Student: The target is a MerR family transcriptional regulator from Bacillales, possibly a single domain of it: MKDVLTIGQLAKQANISPSAIRFYESIGIIPNPKRVNGQRRYTMETLDQLQFIQTAQSAGFNNKEIIMLLEGFDDEIIPSKRWNEMATAKCRELEEKKTKIDTMMNILSNGLQCTCSTWSECLSKVDSSGICN

The starting binder is a nanobody, numbered sequentially along its chain: QVQLQESGGGLVQPGGSLRLSCAASGRISSTSYWSWFRQAPGKEREFVAVASGLFGNTFYADSVQGRFTVSRDDAKNTVYLQMNSLKPEDTAVYYCAIESGLFSREPYEYWGQGTQVTVSA

The predicted pose of the binder on its target:
């Protein structure tokens, strides 16, 4: 049931190269695959792990942090203090980034509707909420 | 423990359609994988389709790609298999299965009882 994807199918659906998949296997960030009829077969869980890794990297997580996140949820024991501290700090960091992203989106959206003609003028007209004055 | 109940099987002519449902009794993590398998008489059980919970990925066996669509409704604890352009070789007992997903605290795997699909003229 679990082991339905070939490396080619996994790579295609995760939009990464087979060599990147093998690298992630080698550093232990994803599990080694089982063999079915001599072929490496991967799970949908591995596909989700790859997409989680890509999403976390885009959000500014490094591989050490990603490994810690993935390991903390596989443990039936309460997540370590280190895990909790890292997760709390990253949540705060992500909320701050989200606020900045929202501001930039508002600046761009209002700039598209704003009658300003220079970048300097647009920035002086847009307040901290991204509203053009 | 989770119990799975399939429904929607039956007799249909070639080219016809059926929609299978699989309802779970109990809480299922949104990260769980919902799969469909089938077994024809005298043959091994084979994979049909799977729906991923976390990122919404789906994957299909080559024999059903483009004809079958798997979907899930987490609010109803139900997975569906829409089967179109049915062929005689699609005749089988169809089984629903749920497997623990990424970030599950404990591994689990549940299977349904199966529902018969028969495609014949």
């Amino acid at each position: 049931m679990k082991d339905v994807l070939t490396i080619g199918q996994l790579a295609k659906q995760a939009n990464i190269s087979p060599s990147a998949i093998r690298f992630y296997e080698s550093i232990g960030i994803i599990p080694n695959p089982k063999r079915v009829n001599g072929q490496r077969r991967y799970t949908m869980e591995t596909l989700d792990q790859l997409q989680f890794i890509q999403t976390a990297q885009s959000a500014g997580f490094n591989n050490k942090e990603i490994i810690m996140l993935l390991e903390g949820f596989d443990d039936e024991i309460i997540p370590s203090k280190r895990w909790n501290e890292m997760a709390t700090a990253k949540c705060r960091e992500l909320e701050e980034k989200k606020t900045k992203i929202d501001t930039m989106m508002n600046i761009l959206s209002n700039g598209l509707q704003c009658t300003c003609s220079t970048w300097s003028e647009c920035l002086s007209k847009v307040d901290s909420s991204g509203i053009c004055n | 423990q989770v119990q799975l109940q399939e429904s929607g099987g039956g007799l249909v002519q070639p080219g016809g359609s059926l929609r299978l449902s699989c309802a779970a009794s109990g809480r299922i993590s949104s990260t769980s994988y919902w799969s469909w398998f089938r077994q024809a008489p005298g043959k091994e059980r084979e994979f049909v389709a799977v729906a991923s919970g976390l990122f919404g990925n789906t994957f299909y066996a080559d024999s059903v790609q483009g004809r079958f669509t798997v979907s899930r409704d987490d609010a109803k604890n139900t997975v569906y298999l829409q089967m179109n352009s049915l062929k005689p070789e699609d005749t089988a007992v169809y089984y629903c299965a749920i497997e623990s997903g990424l970030f599950s605290r404990e591994p689990y795997e549940y299977w349904g009882q199966g529902t018969q699909v028969t495609v014949s003229a």

How does it sit?

Tutor: Every structure and outcome here is computed, with nothing measured in an assay. The binder's CDR1 and CDR2 lie against the target helix spanning Met44 to Phe52, and CDR3 reaches across to target Leu70 and Phe73. Binder framework residues Phe37 and Phe47 meet the target's N-terminus. Each variant is compared with the baseline, the best design so far.

Student: Editing binder Glu106 to Asp would impair recognition of the target. True?

Tutor: Not true; predicted recognition stays about steady. Neither side chain makes a lasting target contact from this CDR3 position, and the charge is unchanged. A few contacts shift elsewhere, but the baseline stays.

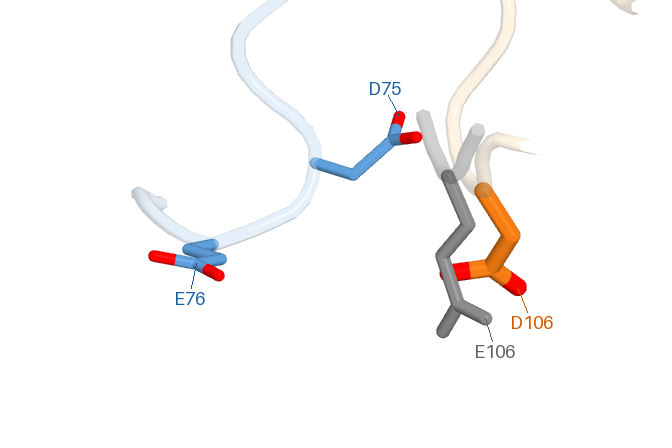
Binder Glu106 to Asp near target Asp75 and Glu76, with the old side chain gray, the new one orange and target residues blue. Each close-up shows one of several predicted models, with close polar atoms joined by dashes; the description keeps to bonds found in a majority of the models.

Student: Weaker or stronger: the binder with Val50 to Leu?

Tutor: Much weaker, by prediction. Val50, in CDR2, rests against target Met44, while the leucine variant finds no reliable placement. Both are hydrophobic, so the likely trouble is fitting a longer side chain into a snug space.

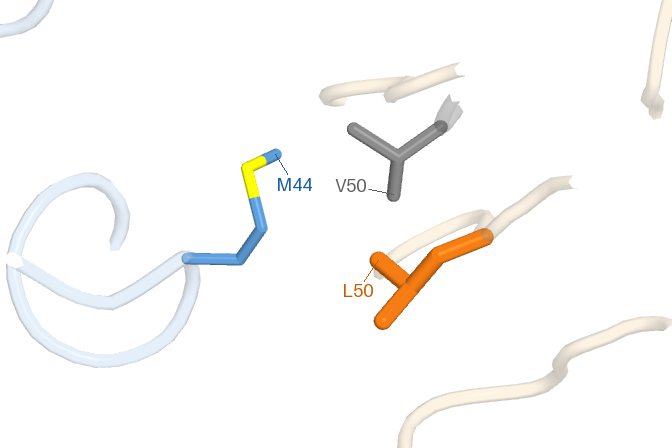
Binder Val50 to Leu beside target Met44.

Student: With Tyr33 to Trp and Ala97 to Ile, does the binder become less sticky toward the target?

Tutor: Yes, it is predicted to be far less sticky, and its position becomes uncertain. Tyr33, in CDR1, lies against target Met44, Glu45 and Asp48, hydrogen bonding to Asp48 and the Glu45 backbone. Tryptophan is larger and lacks the hydroxyl. Ala97, in CDR3, has no lasting target contact, but either edit could be responsible.

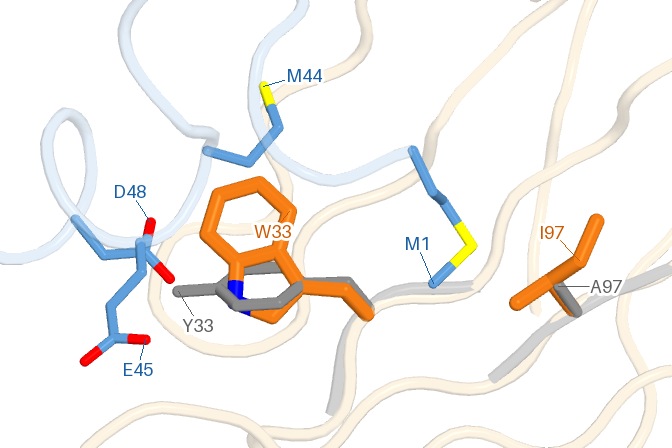
Binder Tyr33 to Trp and Ala97 to Ile, overlaid on the earlier pose, with target Met1, Met44, Glu45 and Asp48.

Student: Phe55 to Glu would impair recognition. True?

Tutor: True, and severely in the prediction, with no dependable pose. This CDR2 ring lies against target Asp48, Gln51 and Phe52. Glutamate probably forfeits that aromatic packing while bringing a negative charge next to the target's aspartate.

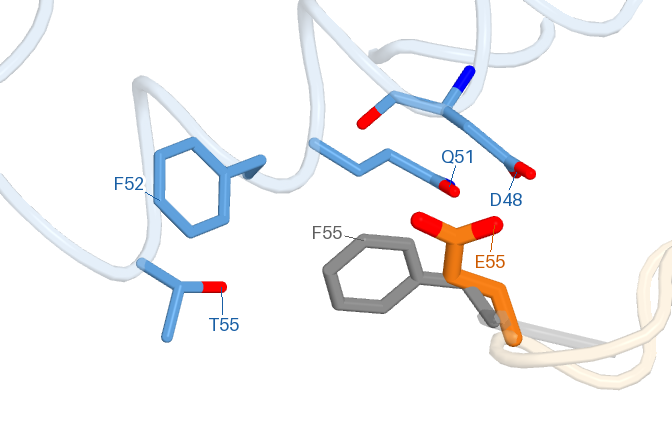
Binder Phe55 to Glu, overlaid on the earlier pose, with target Asp48, Gln51, Phe52 and Thr55.

Student: Is the binder weaker or stronger with Tyr33 to Arg?

Tutor: Weaker, as modelled, and it has no settled placement. A positive charge might seem suited to target Glu45 and Asp48, but a flexible arginine apparently cannot replace the tyrosine's combination of a flat ring and a well-placed hydroxyl.

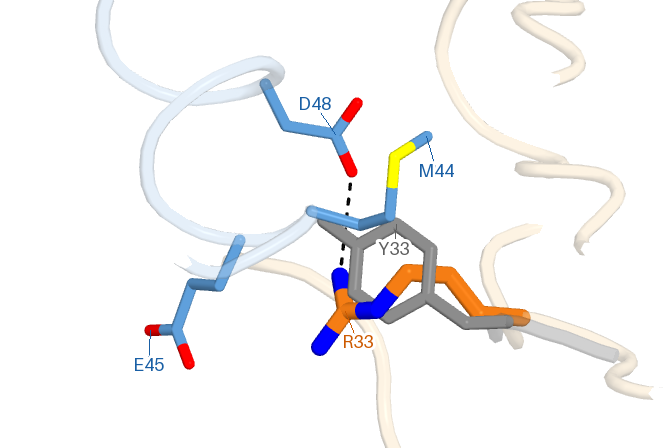
Binder Tyr33 to Arg beside target Met44, Glu45 and Asp48.

Student: Does Phe55 to Leu make the binder less sticky?

Tutor: Yes, far less, the prediction says, and the pose is again uncertain. Leucine keeps the hydrophobic character and adds no charge. Taken with the glutamate result, this suggests the patch around target Phe52 needs the ring's size and shape.

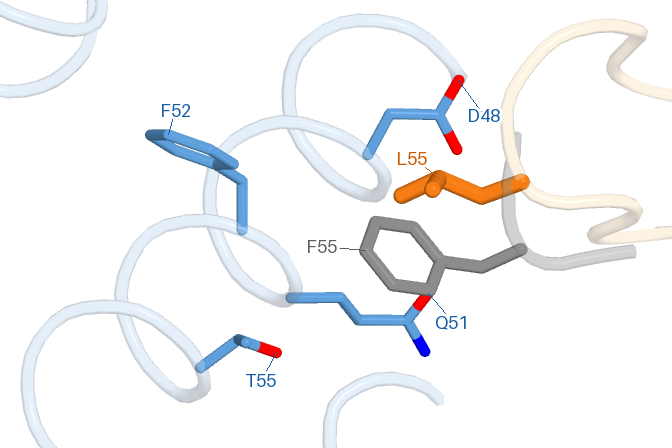
Binder Phe55 to Leu beside target Asp48, Gln51, Phe52 and Thr55.

Student: Leu54 to Asn would impair recognition. Is that so?

Tutor: It is; predicted recognition declines, with no trustworthy placement. Leu54, in CDR2, touches target Asp48. Asparagine is similar in size but polar, so nonpolar bulk may matter here, either against the target or within the loop.

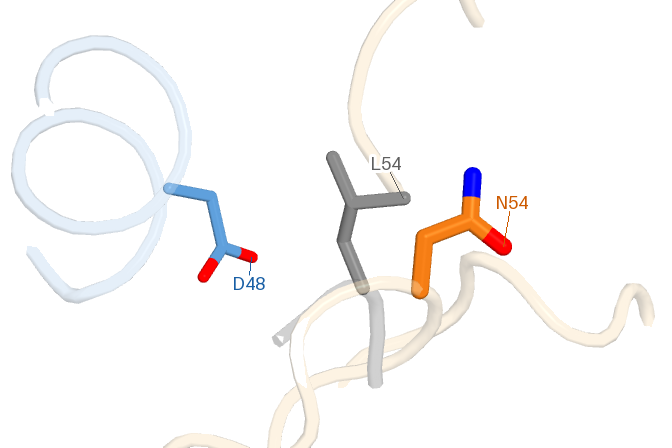
Binder Leu54 to Asn beside target Asp48.

Student: Weaker or stronger with Tyr33 to Trp and Ser100 to Thr?

Tutor: Predicted binding is much weaker, with no clear pose. Ser100, in CDR3, has no lasting target contact. Both variants containing Trp33 fare badly, which casts suspicion on replacing the tyrosine beside target Asp48, though neither tests tryptophan alone.

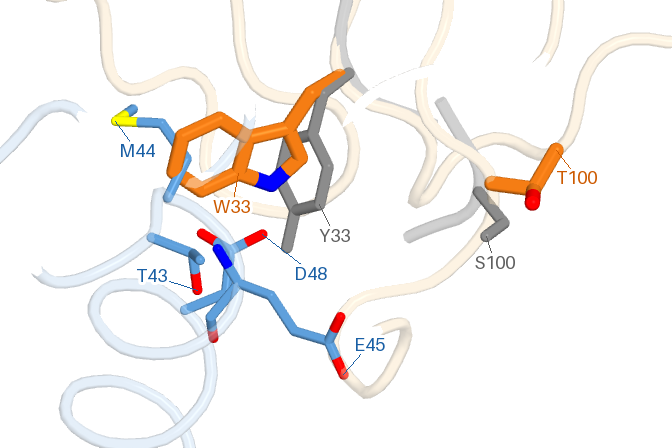
Binder Tyr33 to Trp and Ser100 to Thr, overlaid on the earlier pose, with target Thr43, Met44, Glu45 and Asp48.

Student: With Tyr33 to Gln, does the binder become less sticky?

Tutor: Yes, it is expected to be much less sticky, and it cannot be placed reliably. Glutamine can form hydrogen bonds but has no ring to lay against target Met44 and Glu45. This position seems to need tyrosine's packing and bonding geometry together.

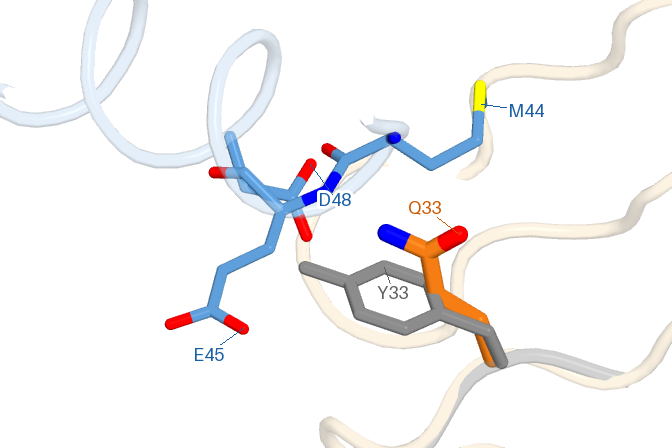
Binder Tyr33 to Gln, overlaid on the earlier pose, with target Met44, Glu45 and Asp48.

Student: Glu99 to Gln would impair recognition. True?

Tutor: True, according to the prediction, which leaves the pose in doubt. Glu99, in CDR3, touches target Lys2 and forms a salt bridge with it. Glutamine keeps the shape but drops the charge, presumably giving up that attraction with nothing to compensate.

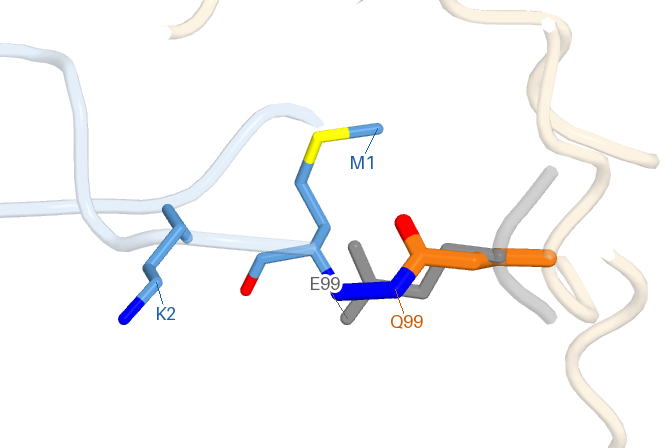
Binder Glu99 to Gln beside target Met1 and Lys2.

Student: Weaker or stronger with Ser104 to Arg and Pro107 to Lys?

Tutor: Stronger, by prediction, and both CDR3 edits enter the baseline. Ser104 only grazes target Phe73, and Arg104 makes no lasting contact in this variant. Pro107 has none either, but Lys107 forms a salt bridge with target Glu45. Binder Phe103 also gains contact with target Leu69, and binder Arg105 with target Gly72 and Phe73. Positive charge plausibly suits this acidic surface, although the pair doesn't reveal each edit's share.

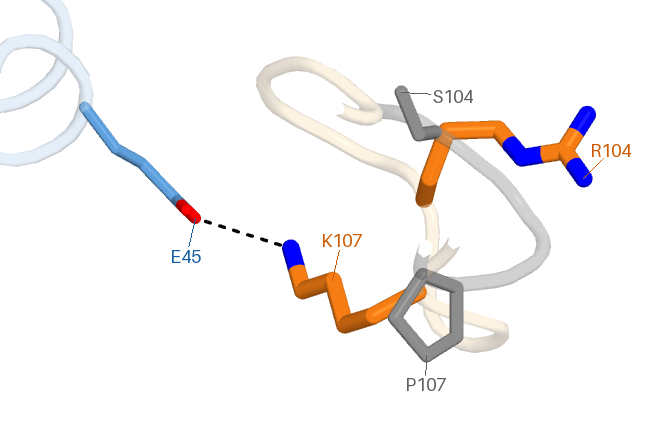
Binder Ser104 to Arg and Pro107 to Lys, with target Glu45.

Student: Does Lys107 to Ala make that new baseline less sticky?

Tutor: Yes, less sticky in the model. Alanine loses the salt bridge to target Glu45, and binder Phe103 loses contact with target Leu69. This suggests the lysine itself contributes, beyond simply replacing a proline, so it stays.

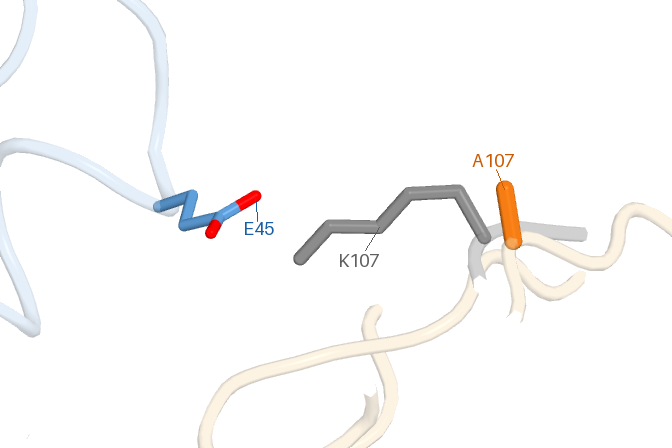
Binder Lys107 to Ala near target Glu45.

Student: Ser52 to Ala with Arg105 to Ile would impair recognition. True?

Tutor: True; the predicted loss is large, and no firm pose emerges. Ser52, in CDR2, hydrogen bonds to target Asp48. Arg105 lies along target Gly72, Phe73 and Asp74, with a salt bridge to Asp74 and a hydrogen bond to the target's Glu71 backbone. The edits remove a hydroxyl and a charge at separate sites, and either loss could matter.

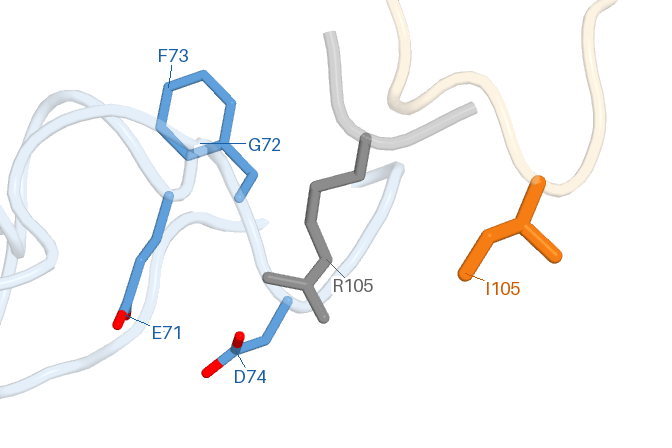
Binder Arg105 to Ile, overlaid on the earlier pose, with target Glu71, Gly72, Phe73 and Asp74.

Student: Is binding weaker or stronger with Phe59 to Thr and Leu102 to Thr?

Tutor: Far weaker, as computed, with the placement unresolved. Phe59, in CDR2, covers target Val4, Leu5 and Gln9. Leu102, in CDR3, nestles against target Asp48, Gln49, Phe52 and Leu70. Small, polar threonines probably leave both patches poorly filled, but their effects can't be separated.

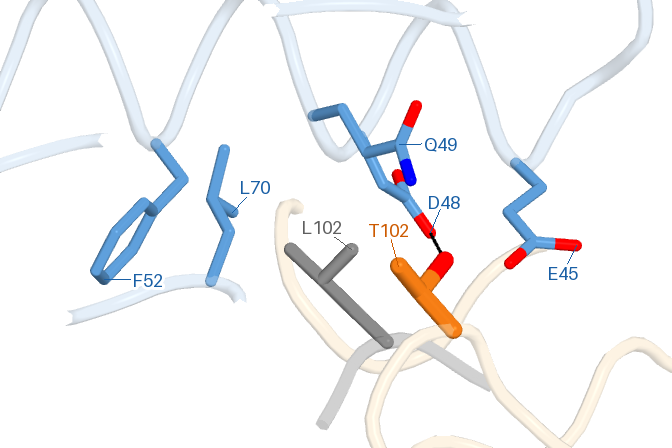
Binder Leu102 to Thr beside target Glu45, Asp48, Gln49, Phe52 and Leu70.

Student: With Glu99 to Tyr, does the binder become less sticky?

Tutor: No, it is predicted to become stickier, and Tyr99 joins the baseline. By this stage Glu99 merely touches target Lys2, whereas tyrosine lies against both Lys2 and target Glu45. The backbones of binder Gly101 and Leu102 gain hydrogen bonds to target Gln49, and binder Asn57 reaches target Met44. These gains seem to outweigh losing the Lys107 salt bridge and the contact between binder Phe103 and target Phe52. Unlike glutamine, tyrosine offers a broad surface in exchange for the charge.

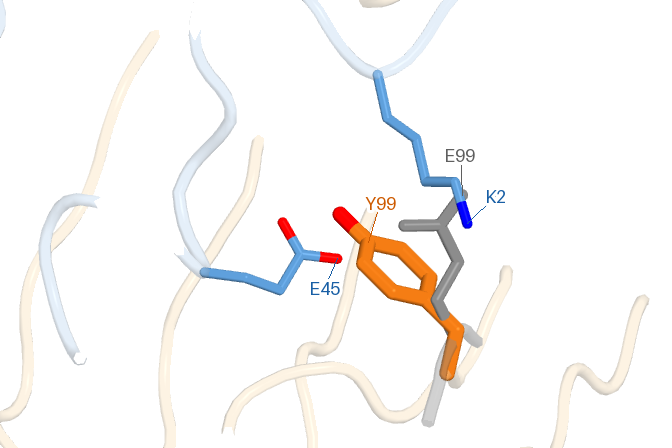
Binder Glu99 to Tyr with target Lys2 and Glu45.

Student: Gly101 to Tyr with Glu106 to Tyr would impair recognition. True?

Tutor: True, and heavily so in the prediction, with no convincing pose. Gly101 bonds to target Gln49 through its backbone, so a large ring could crowd the site or distort CDR3. Glu106 has no lasting target contact, but its edit may contribute too.

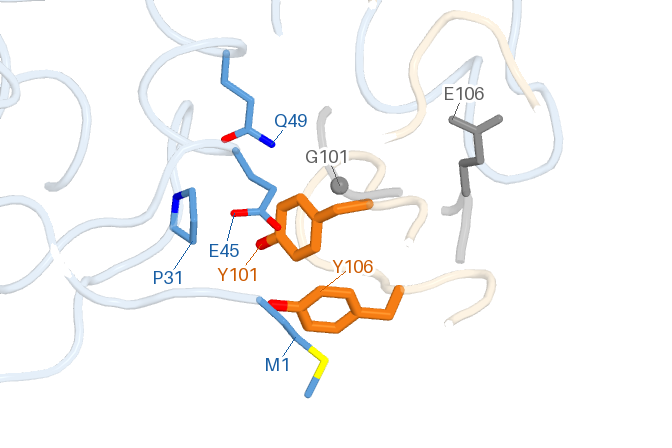
Binder Gly101 to Tyr and Glu106 to Tyr, with target Met1, Pro31, Glu45 and Gln49.

Student: Weaker or stronger with Leu54 to Phe?

Tutor: Stronger, the model predicts, so Phe54 is carried forward. Leu54 no longer touches the target steadily in this baseline, and neither does phenylalanine. Elsewhere, binder Phe103 regains target Phe52, and framework Trp111 meets target Met1. Direct contacts don't explain the gain, though a nonpolar side chain supporting CDR2 would also fit the asparagine result.

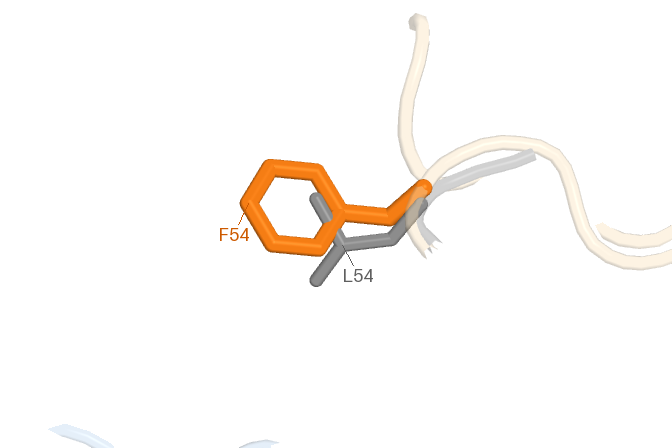
Binder Leu54 to Phe, with no target residue close enough to be drawn.

Student: Does Tyr99 to Ala make the binder less sticky?

Tutor: Yes, far less sticky by prediction, and the pose becomes uncertain. A methyl group cannot span target Lys2 and Glu45, which supports the idea that the tyrosine helps by filling that space. The baseline keeps Tyr99.

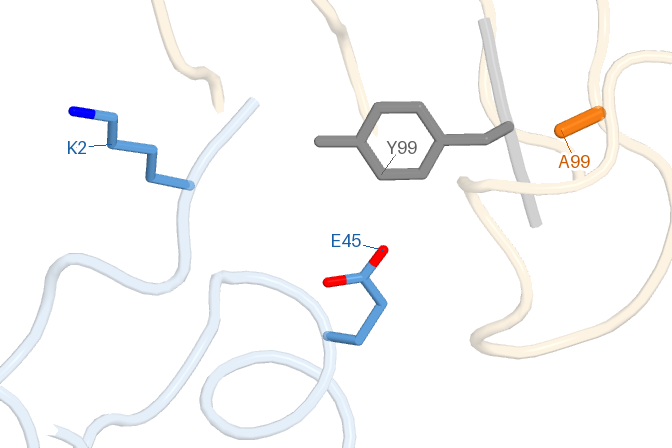
Binder Tyr99 to Ala with target Lys2 and Glu45.

Student: Which design is best overall?

Tutor: The one carrying Leu54 to Phe, Glu99 to Tyr, Ser104 to Arg and Pro107 to Lys. Its predicted binding is far better than the start's, and its interface is modelled with confidence. Its sequence is: QVQLQESGGGLVQPGGSLRLSCAASGRISSTSYWSWFRQAPGKEREFVAVASGFFGNTFYADSVQGRFTVSRDDAKNTVYLQMNSLKPEDTAVYYCAIYSGLFRREKYEYWGQGTQVTVSA

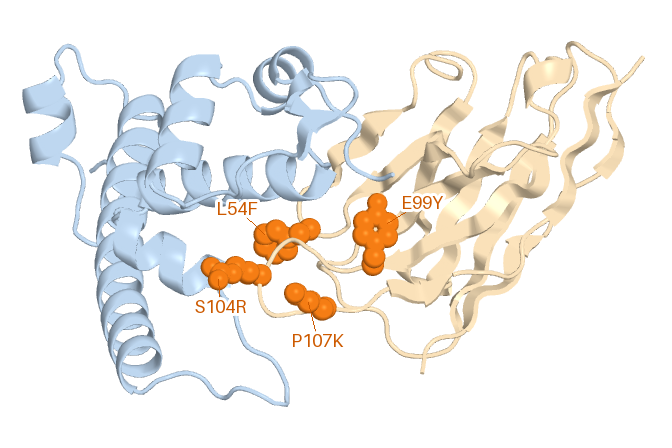
The whole final complex, with the target pale blue, the binder pale orange and side chains that differ from the start as orange spheres.

Student: What does this target want from a binder?

Tutor: The predictions favor a close fit along the target's Met44 to Phe52 helix. Target Asp48 takes hydrogen bonds from binder Tyr33, Ser52 and Asn57, while target Gln49 bonds to the CDR3 backbone. Around these, the binder does best with tyrosine at 33, compact valine at 50 and an aromatic ring at 55. Binder Leu102 and Phe103 add nonpolar packing further along.

At the target's N-terminus, the predictions favor binder Tyr99 spanning target Lys2 and Glu45, with binder Phe59 covering target Val4 and Leu5. Phenylalanine at binder position 54 seems to help indirectly.

Positive charge in CDR3 also appears welcome. Binder Arg104 and Arg105 both form salt bridges with target Glu71 in the final model, and lysine beats alanine at 107 where tested, although its bridge does not persist.

The predictions argue against replacing binder Tyr33, lengthening Val50, removing the rings at 55 or 99, or putting polar asparagine at 54. Edits at 52, 59, 101, 102 and 105 also call for caution, though the evidence there comes only from paired edits.